# Fitting a nanobody to a YolD-like protein

A surface that mixes amides and charges with aliphatic side chains poses a chemical problem: how can a binder cover the greasy parts without stranding polar groups away from water? Our example is a YolD-like family protein from Bacillaceae, paired with a nanobody. All structures and binding effects here come from computation, not experiment.

Target: MAHDRGSIKWTSLMIPEHVELLKRTWEELERKQKPMIDEQRQEEINVKLQMALKDALTVEIQYFENHDYHKVKGKIGNIDLQNKHIKIVDHCLPLENIIDVYVD

Starting nanobody: EVQLVESGGGLVQAGGSLRLSCAASGFISIFNDRTWYRQAPGKEREWVAAIDYNGVLTYADSVKGRFTISRDNSKNTVYLQMNSLKPEDTAVYYCNVRAKQLLGPSPSYWGQGTQVTVSS

The two are predicted to dock like this:
């Protein structure tokens, strides 16, 4: 009769870390993926944002954040190339999150 | 695409002055760094002067106090005022633009060069 060490309890095999891993895996499956932006789109965005800042134009920026798509519309307050951020209305967006830009 | 045209080179006597110009066409980045380089025969290209997109000026030690870089954004043009020229300033002078981009790589463009010859 083997005794003692033996009880690897089922609750230990169903540990909280395993439950959290499964939950995170499901959340990852539901998350949207950040799209790749080809070179032509990047050039268009570069041009549009710079012109909009220069001429104080109203733009609508589509951006990807927190695994989903968002939009903000307004005038650009500042572009910070050192920290790679853009300020528009009350938003401060990382430049890398910008997906598309439309100029009014 | 950006095209750069240098001008203002020529033959000048030692102690004289020249003003080089570098005009950019098709350039739309407001975040651009402009740099002058030069290359004498048989030597490697050397950095001379720069003005970054914030307007910060830097100069090689060999030209400090004699050369002044400036720019006119309305003409998309950068200048190099060269005073108190010496024979060792003889070189082909090139302008360079680094167009800083918000997304993707920041390309660099070169002009064809303009010859500066300083005679003693």
């Amino acid at each position: 009769m083997a005794h003692d060490r033996g009880s690897i309890k089922w609750t230990s095999l169903m540990i909280p870390e395993h439950v959290e891993l499964l939950k995170r895996t499901w959340e990852e499956l539901e998350r949207k993926q950040k799209p790749m932006i080809d070179e032509q789109r990047q050039e268009e965005i570069n041009v549009k944002l710079q012109m909009a800042l220069k001429d104080a134009l109203t733009v609508e920026i589509q951006y990807f954040e927190n695994h989903d798509y968002h939009k903000v519309k307004g005038k650009i307050g500042n572009i910070d190339l050192q920290n790679k951020h853009i300020k528009i209305v009350d938003h401060c967006l990382p430049l890398e999150n910008i997906i598309d830009v439309y100029v009014d | 695409e950006v095209q750069l045209v240098e001008s203002g080179g020529g033959l000048v006597q030692a102690g004289g002055s020249l003003r080089l110009s570098c005009a950019a066409s098709g350039f739309i980045s407001i975040f651009n760094d402009r740099t002058w380089y030069r290359q004498a025969p048989g030597k490697e290209r050397e950095w001379v002067a720069a003005i970054d997109y914030n307007g910060v000026l830097t100069y090689a030690d060999s030209v400090k106090g004699r050369f002044t870089i400036s720019r006119d954004n309305s003409k998309n043009t950068v200048y190099l005022q060269m005073n108190s020229l010496k024979p060792e300033d003889t070189a082909v002078y090139y302008c360079n633009v680094r167009a800083k981009q918000l997304l993707g790589p920041s390309p660099s463009y070169w002009g064809q060069g303009t010859q500066v010859t300083v005679s003693s």

Numbering is sequential along each chain, with no antibody scheme. Target residues are labelled as such, and all others belong to the binder. Each candidate is built on the baseline, the best design so far, and displaces it only if predicted to bind better.

## The helix bearing target N46 and Q50

Once F27W and Q101K are made, the binder is predicted to grip about as tightly as the baseline. W27 packs against target V47 and Q50, where F27 had no steady contact. K101 trades a hydrogen bond to target N46 for a salt bridge to target E43. New contacts need not bring a net gain, and neither replacement is kept.

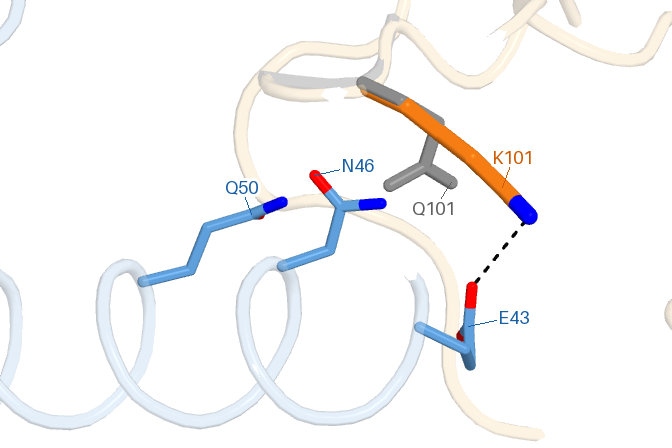
Q101K beside target E43, N46 and Q50, with the old side chain gray, the new one orange and target residues blue. Only one of the repeated predictions is pictured each time, with dashes for its possible hydrogen bonds; the description keeps to bonds found in a majority of the models.

Against the baseline, the I28K and F31L candidate loses heavily on predicted affinity, with no reliable docking arrangement. I28 has no steady contact, but F31 rests on target Q50, I79 and L81. Leucine may be too small to span them, though the added lysine could also contribute.

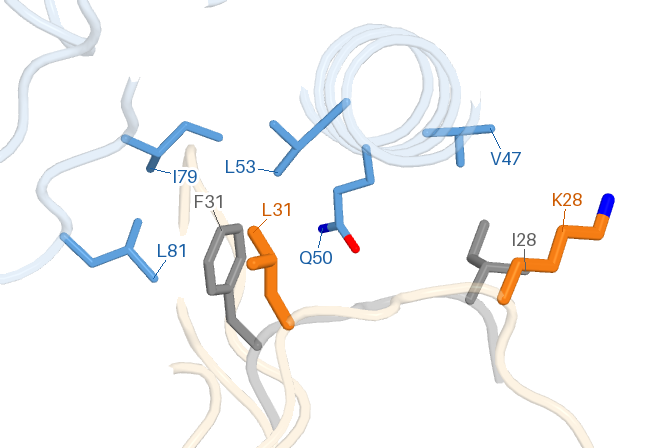
F31L and I28K near target Q50, L53, I79 and L81.

G104D is a large predicted loss for binding, and leaves the binder's placement uncertain. G104, in CDR3, only grazes target Q42. Plausibly, the loop needs glycine's backbone freedom or cannot fit a charged side chain here.

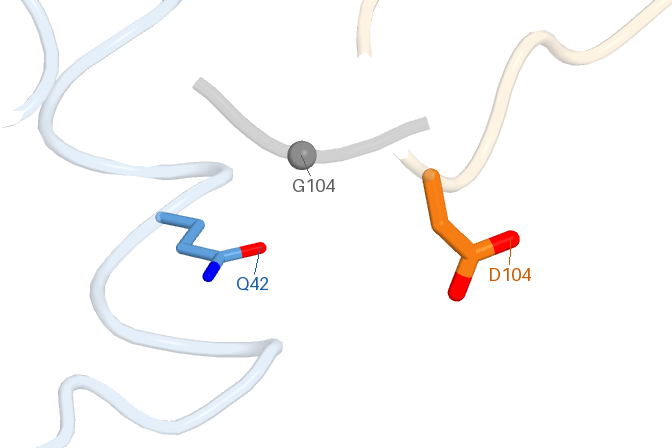
G104D near target Q42, laid onto the baseline's pose.

For V56I, Q101F and S106N, the computed verdict is unfavorable. Positions 56 and 106 make no steady contact before or after. F101 still packs on target N46 but lacks glutamine's hydrogen bond to it, a possible source of the loss.

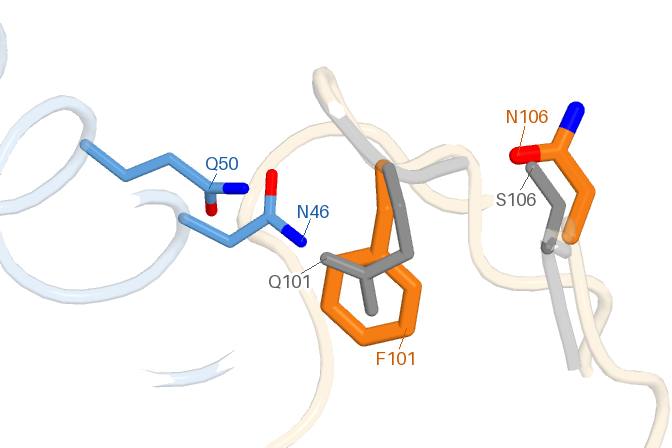
Q101F and S106N near target N46 and Q50.

## The loop bearing target L81

Y53L is predicted to reduce affinity. In CDR2, the Y53 ring packs on target L81, while leucine finds no steady partner. Reach probably matters here as well as hydrophobicity.

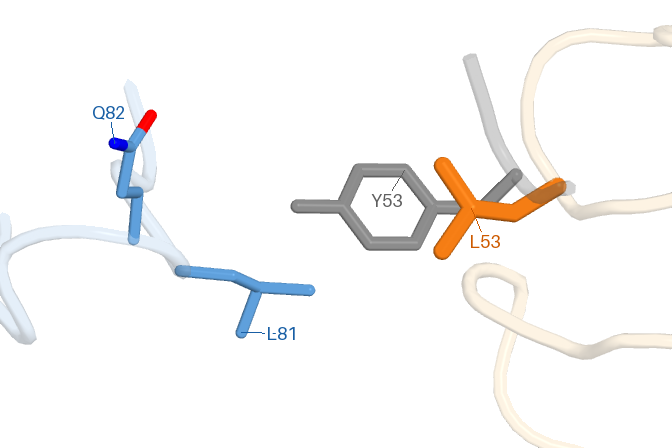
Y53L beside target L81 and Q82.

With S29D, Y53R and L102Y in place, the binder is expected to hold far more loosely, and no dependable complex emerges. S29 hydrogen-bonds to target Q50, Y53 covers target L81, and L102 nestles among target L49, Q50, I79, L81 and L95. Either new charge could be responsible, as could crowding by tyrosine.

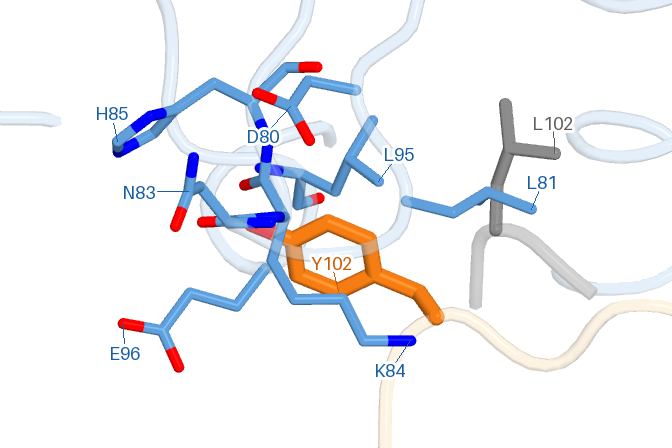
L102Y near target L81, K84 and L95, laid onto the baseline's pose.

The V56I, K100P and Q101F candidate falls far behind the baseline in predicted affinity. I56 remains out of contact, and F101 again lacks the hydrogen bond to target N46. P100 only brushes target L81, where K100 packed, and L102 loses contact with target Q50. Proline may distort CDR3, though it is not tested alone.

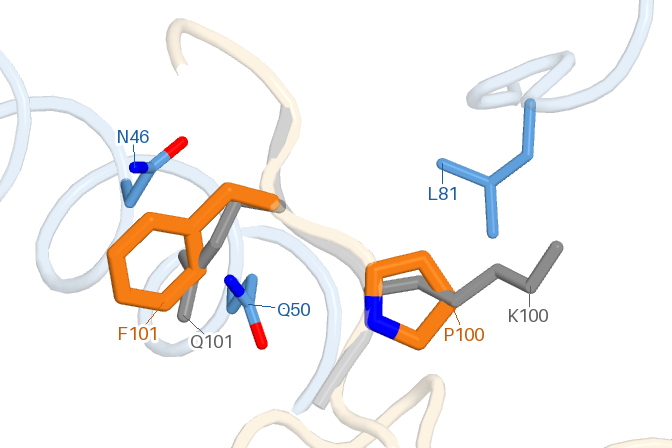
Q101F and K100P near target N46, Q50 and L81.

## Along the helix from target Q42 to K54

Together, R98K, Q101K and L103F are a predicted gain for binding, and all enter the baseline. Position 98 has no steady contact either way. K101 exchanges glutamine's contacts with target N46 for the salt bridge to target E43. F103 packs on target Q42, I45 and L95 as leucine did, without the backbone hydrogen bond to target N46. I30 gains packing on target K54, and L102 on target N46. The broader ring may cover its patch better, but the credit cannot be divided.

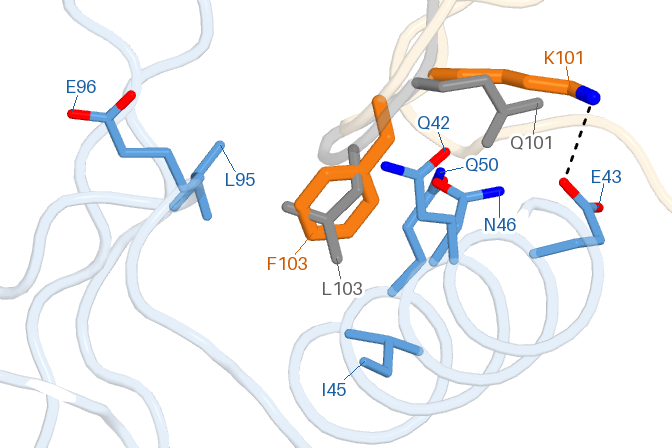
L103F and Q101K near target Q42, E43, I45, N46 and L95.

Looking at I30L and F103N, the modelled verdict is strongly unfavorable, with no trustworthy binding position. I30 lies against target Q50, L53 and K54, and leucine branches differently. Asparagine at 103 would offer a small amide to hydrophobic target I45 and L95. Either mismatch might suffice.

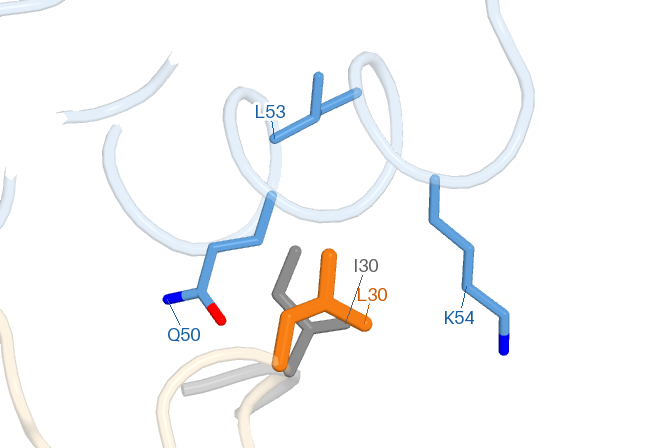
I30L beside target Q50, L53 and K54.

Combining I30E, F31E and K101Y sharply reduces predicted affinity, and the complex is left undefined. Glutamates replace the side chains covering target L53, I79 and L81, where shedding water would probably be costly. Tyrosine also gives up the charge pairing with target E43.

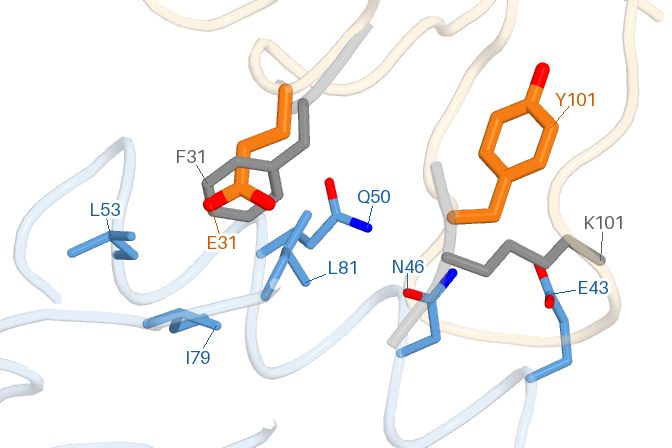
F31E and K101Y near target E43, Q50, I79 and L81, laid onto the baseline's pose.

Once F27W and K100H are made, the binder is predicted to grip more tightly, and both are carried forward. W27 packs on target V47 and Q50, which F27 only skimmed. H100 maintains packing on target L81, and Y53 regains its contact there. The larger indole may help, but F27W also appeared in the earlier tie, so histidine or the altered surroundings may matter too.

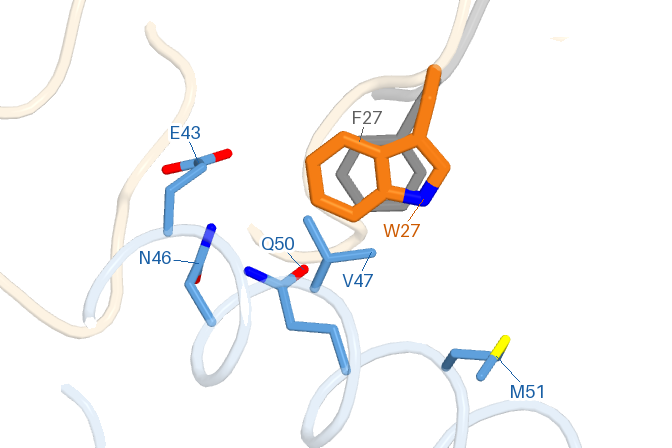
F27W beside target V47, Q50 and M51.

## The patch of target L49, I79 and L95

Against the baseline, the I30A, K101I and L102Y candidate loses badly on computed affinity and has no reliable placement. Alanine shortens the side chain lying on target L53 and K54, and isoleucine cannot pair with target E43. Tyrosine may again overfill the space among target L49, I79 and L95, though it is never tried alone.

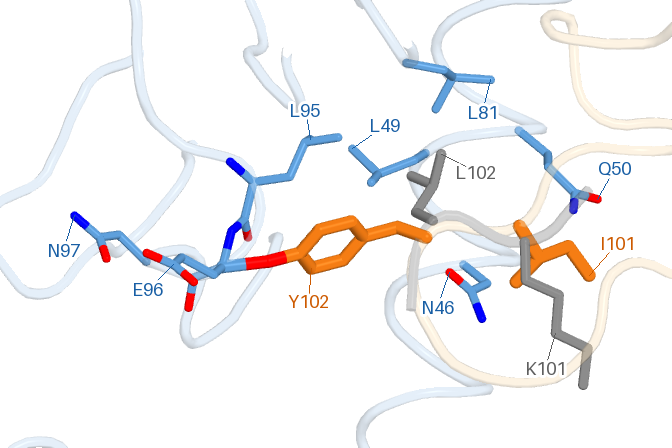
L102Y and K101I near target N46, L49, L81 and L95.

I30V with L102I is a predicted loss for binding. Both backbone hydrogen bonds survive, but V30 loses target L53, and I102 stops packing on target N46 and I79. F103 also leaves target L95. New packing by F31 on target L53 and K101 on target N46 apparently does not compensate. Even conservative replacements seem to disturb this fit.

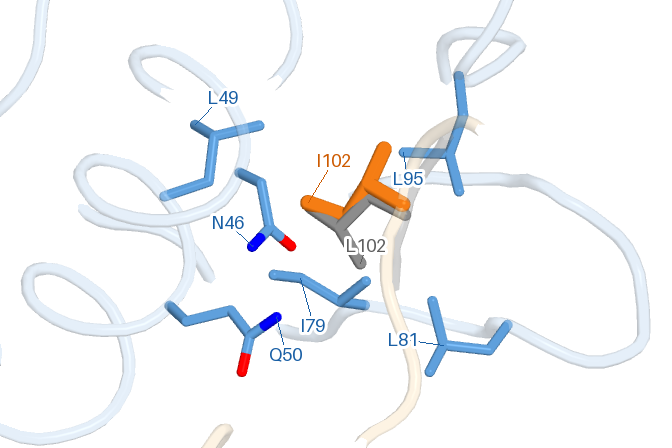
L102I among target N46, L49, I79 and L95.

For L102N and F103W, the predicted verdict is very unfavorable, and the binder docks differently. N102 hydrogen-bonds to target Q42 and N46 but abandons target L49 and I79. W103 leaves target I45 and L95 for target I37 and E96, while still touching target Q42. The new polar bonds appear to be poor payment for the lost hydrophobic packing.

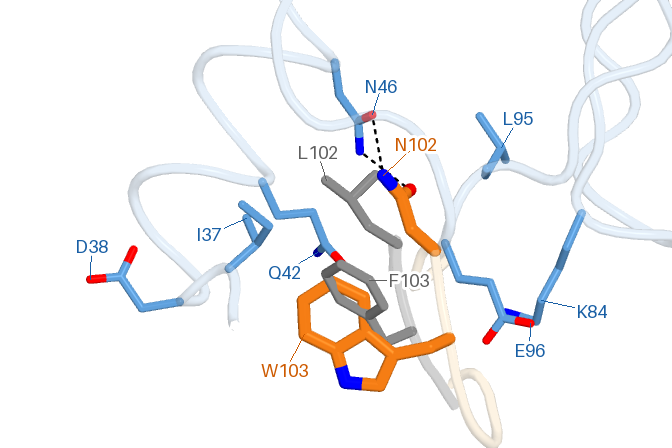
L102N and F103W near target I37, Q42, N46, L95 and E96, with the old binder laid onto the new pose.

## CDR1 around target Q50

F31H with K101Q greatly reduces modelled affinity, leaving no convincing complex. Glutamine forfeits the salt bridge to target E43, but the starting design docked with it. Suspicion therefore leans toward histidine, a smaller and more polar ring than phenylalanine, opposite target I79 and L81.

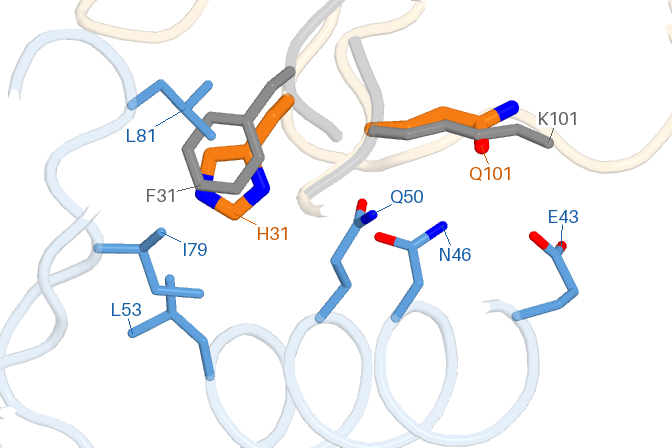
F31H and K101Q near target E43, Q50, I79 and L81.

Once S29G is made, the binder is expected to hold more tightly, and the replacement is kept. Position 29 loses its hydrogen bond to target Q50, and I30 stops packing on that residue. However, F31 gains target L53, and the H100 backbone now hydrogen-bonds to target Q50. Glycine may give the loops room to settle more closely.

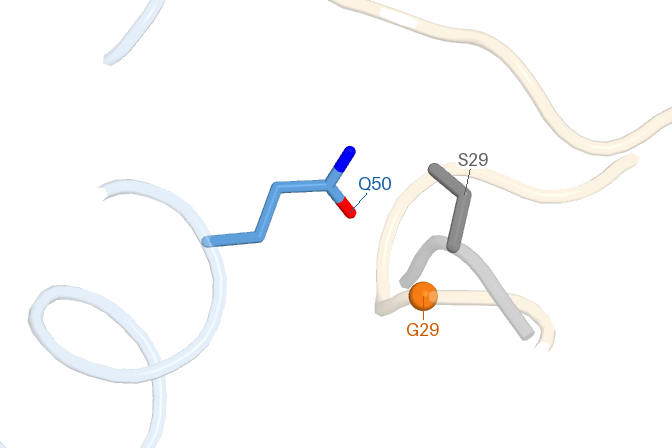
S29G beside target Q50.

## The interface as a whole

The best design carries F27W, S29G, R98K, K100H, Q101K and L103F. It is predicted to bind far better than the start, with a confidently modelled interface.

Final nanobody: EVQLVESGGGLVQAGGSLRLSCAASGWIGIFNDRTWYRQAPGKEREWVAAIDYNGVLTYADSVKGRFTISRDNSKNTVYLQMNSLKPEDTAVYYCNVKAHKLFGPSPSYWGQGTQVTVSS

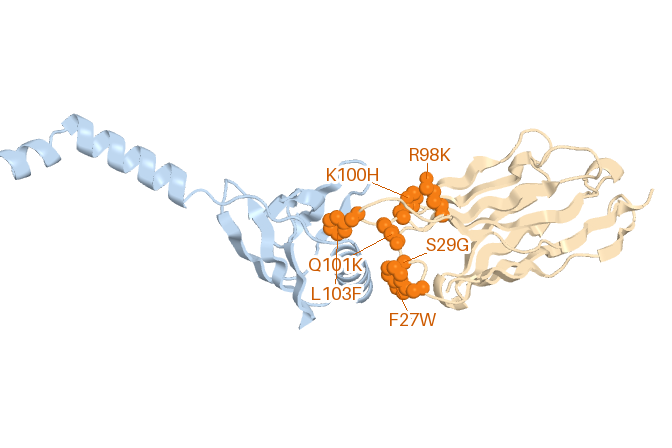
The final complex, with the target pale blue, the binder pale orange and side chains that differ from the start as orange spheres.

The predictions favor a hydrophobic center: L102 against target L49, I79 and L95, F103 over target I45 and L95, F31 across target L53, I79 and L81, and I30 on target L53 and K54. Around it, large rings at 27 and 53 reach target V47 and L81, respectively. Polar contacts anchor the loops, with the backbones of I30 and H100 bonding to target Q50, the L102 backbone bonding to target N46, and K101 pairing with target E43.

Where positions are tested alone, the predictions prefer glycine to serine at 29, glycine to aspartate at 104, and tyrosine to leucine at 53. More tentatively, since these replacements come in groups, they advise against proline at 100 and against polar, charged or smaller side chains at 30, 31, 102 and 103, as well as branching changes or a tyrosine ring at 102.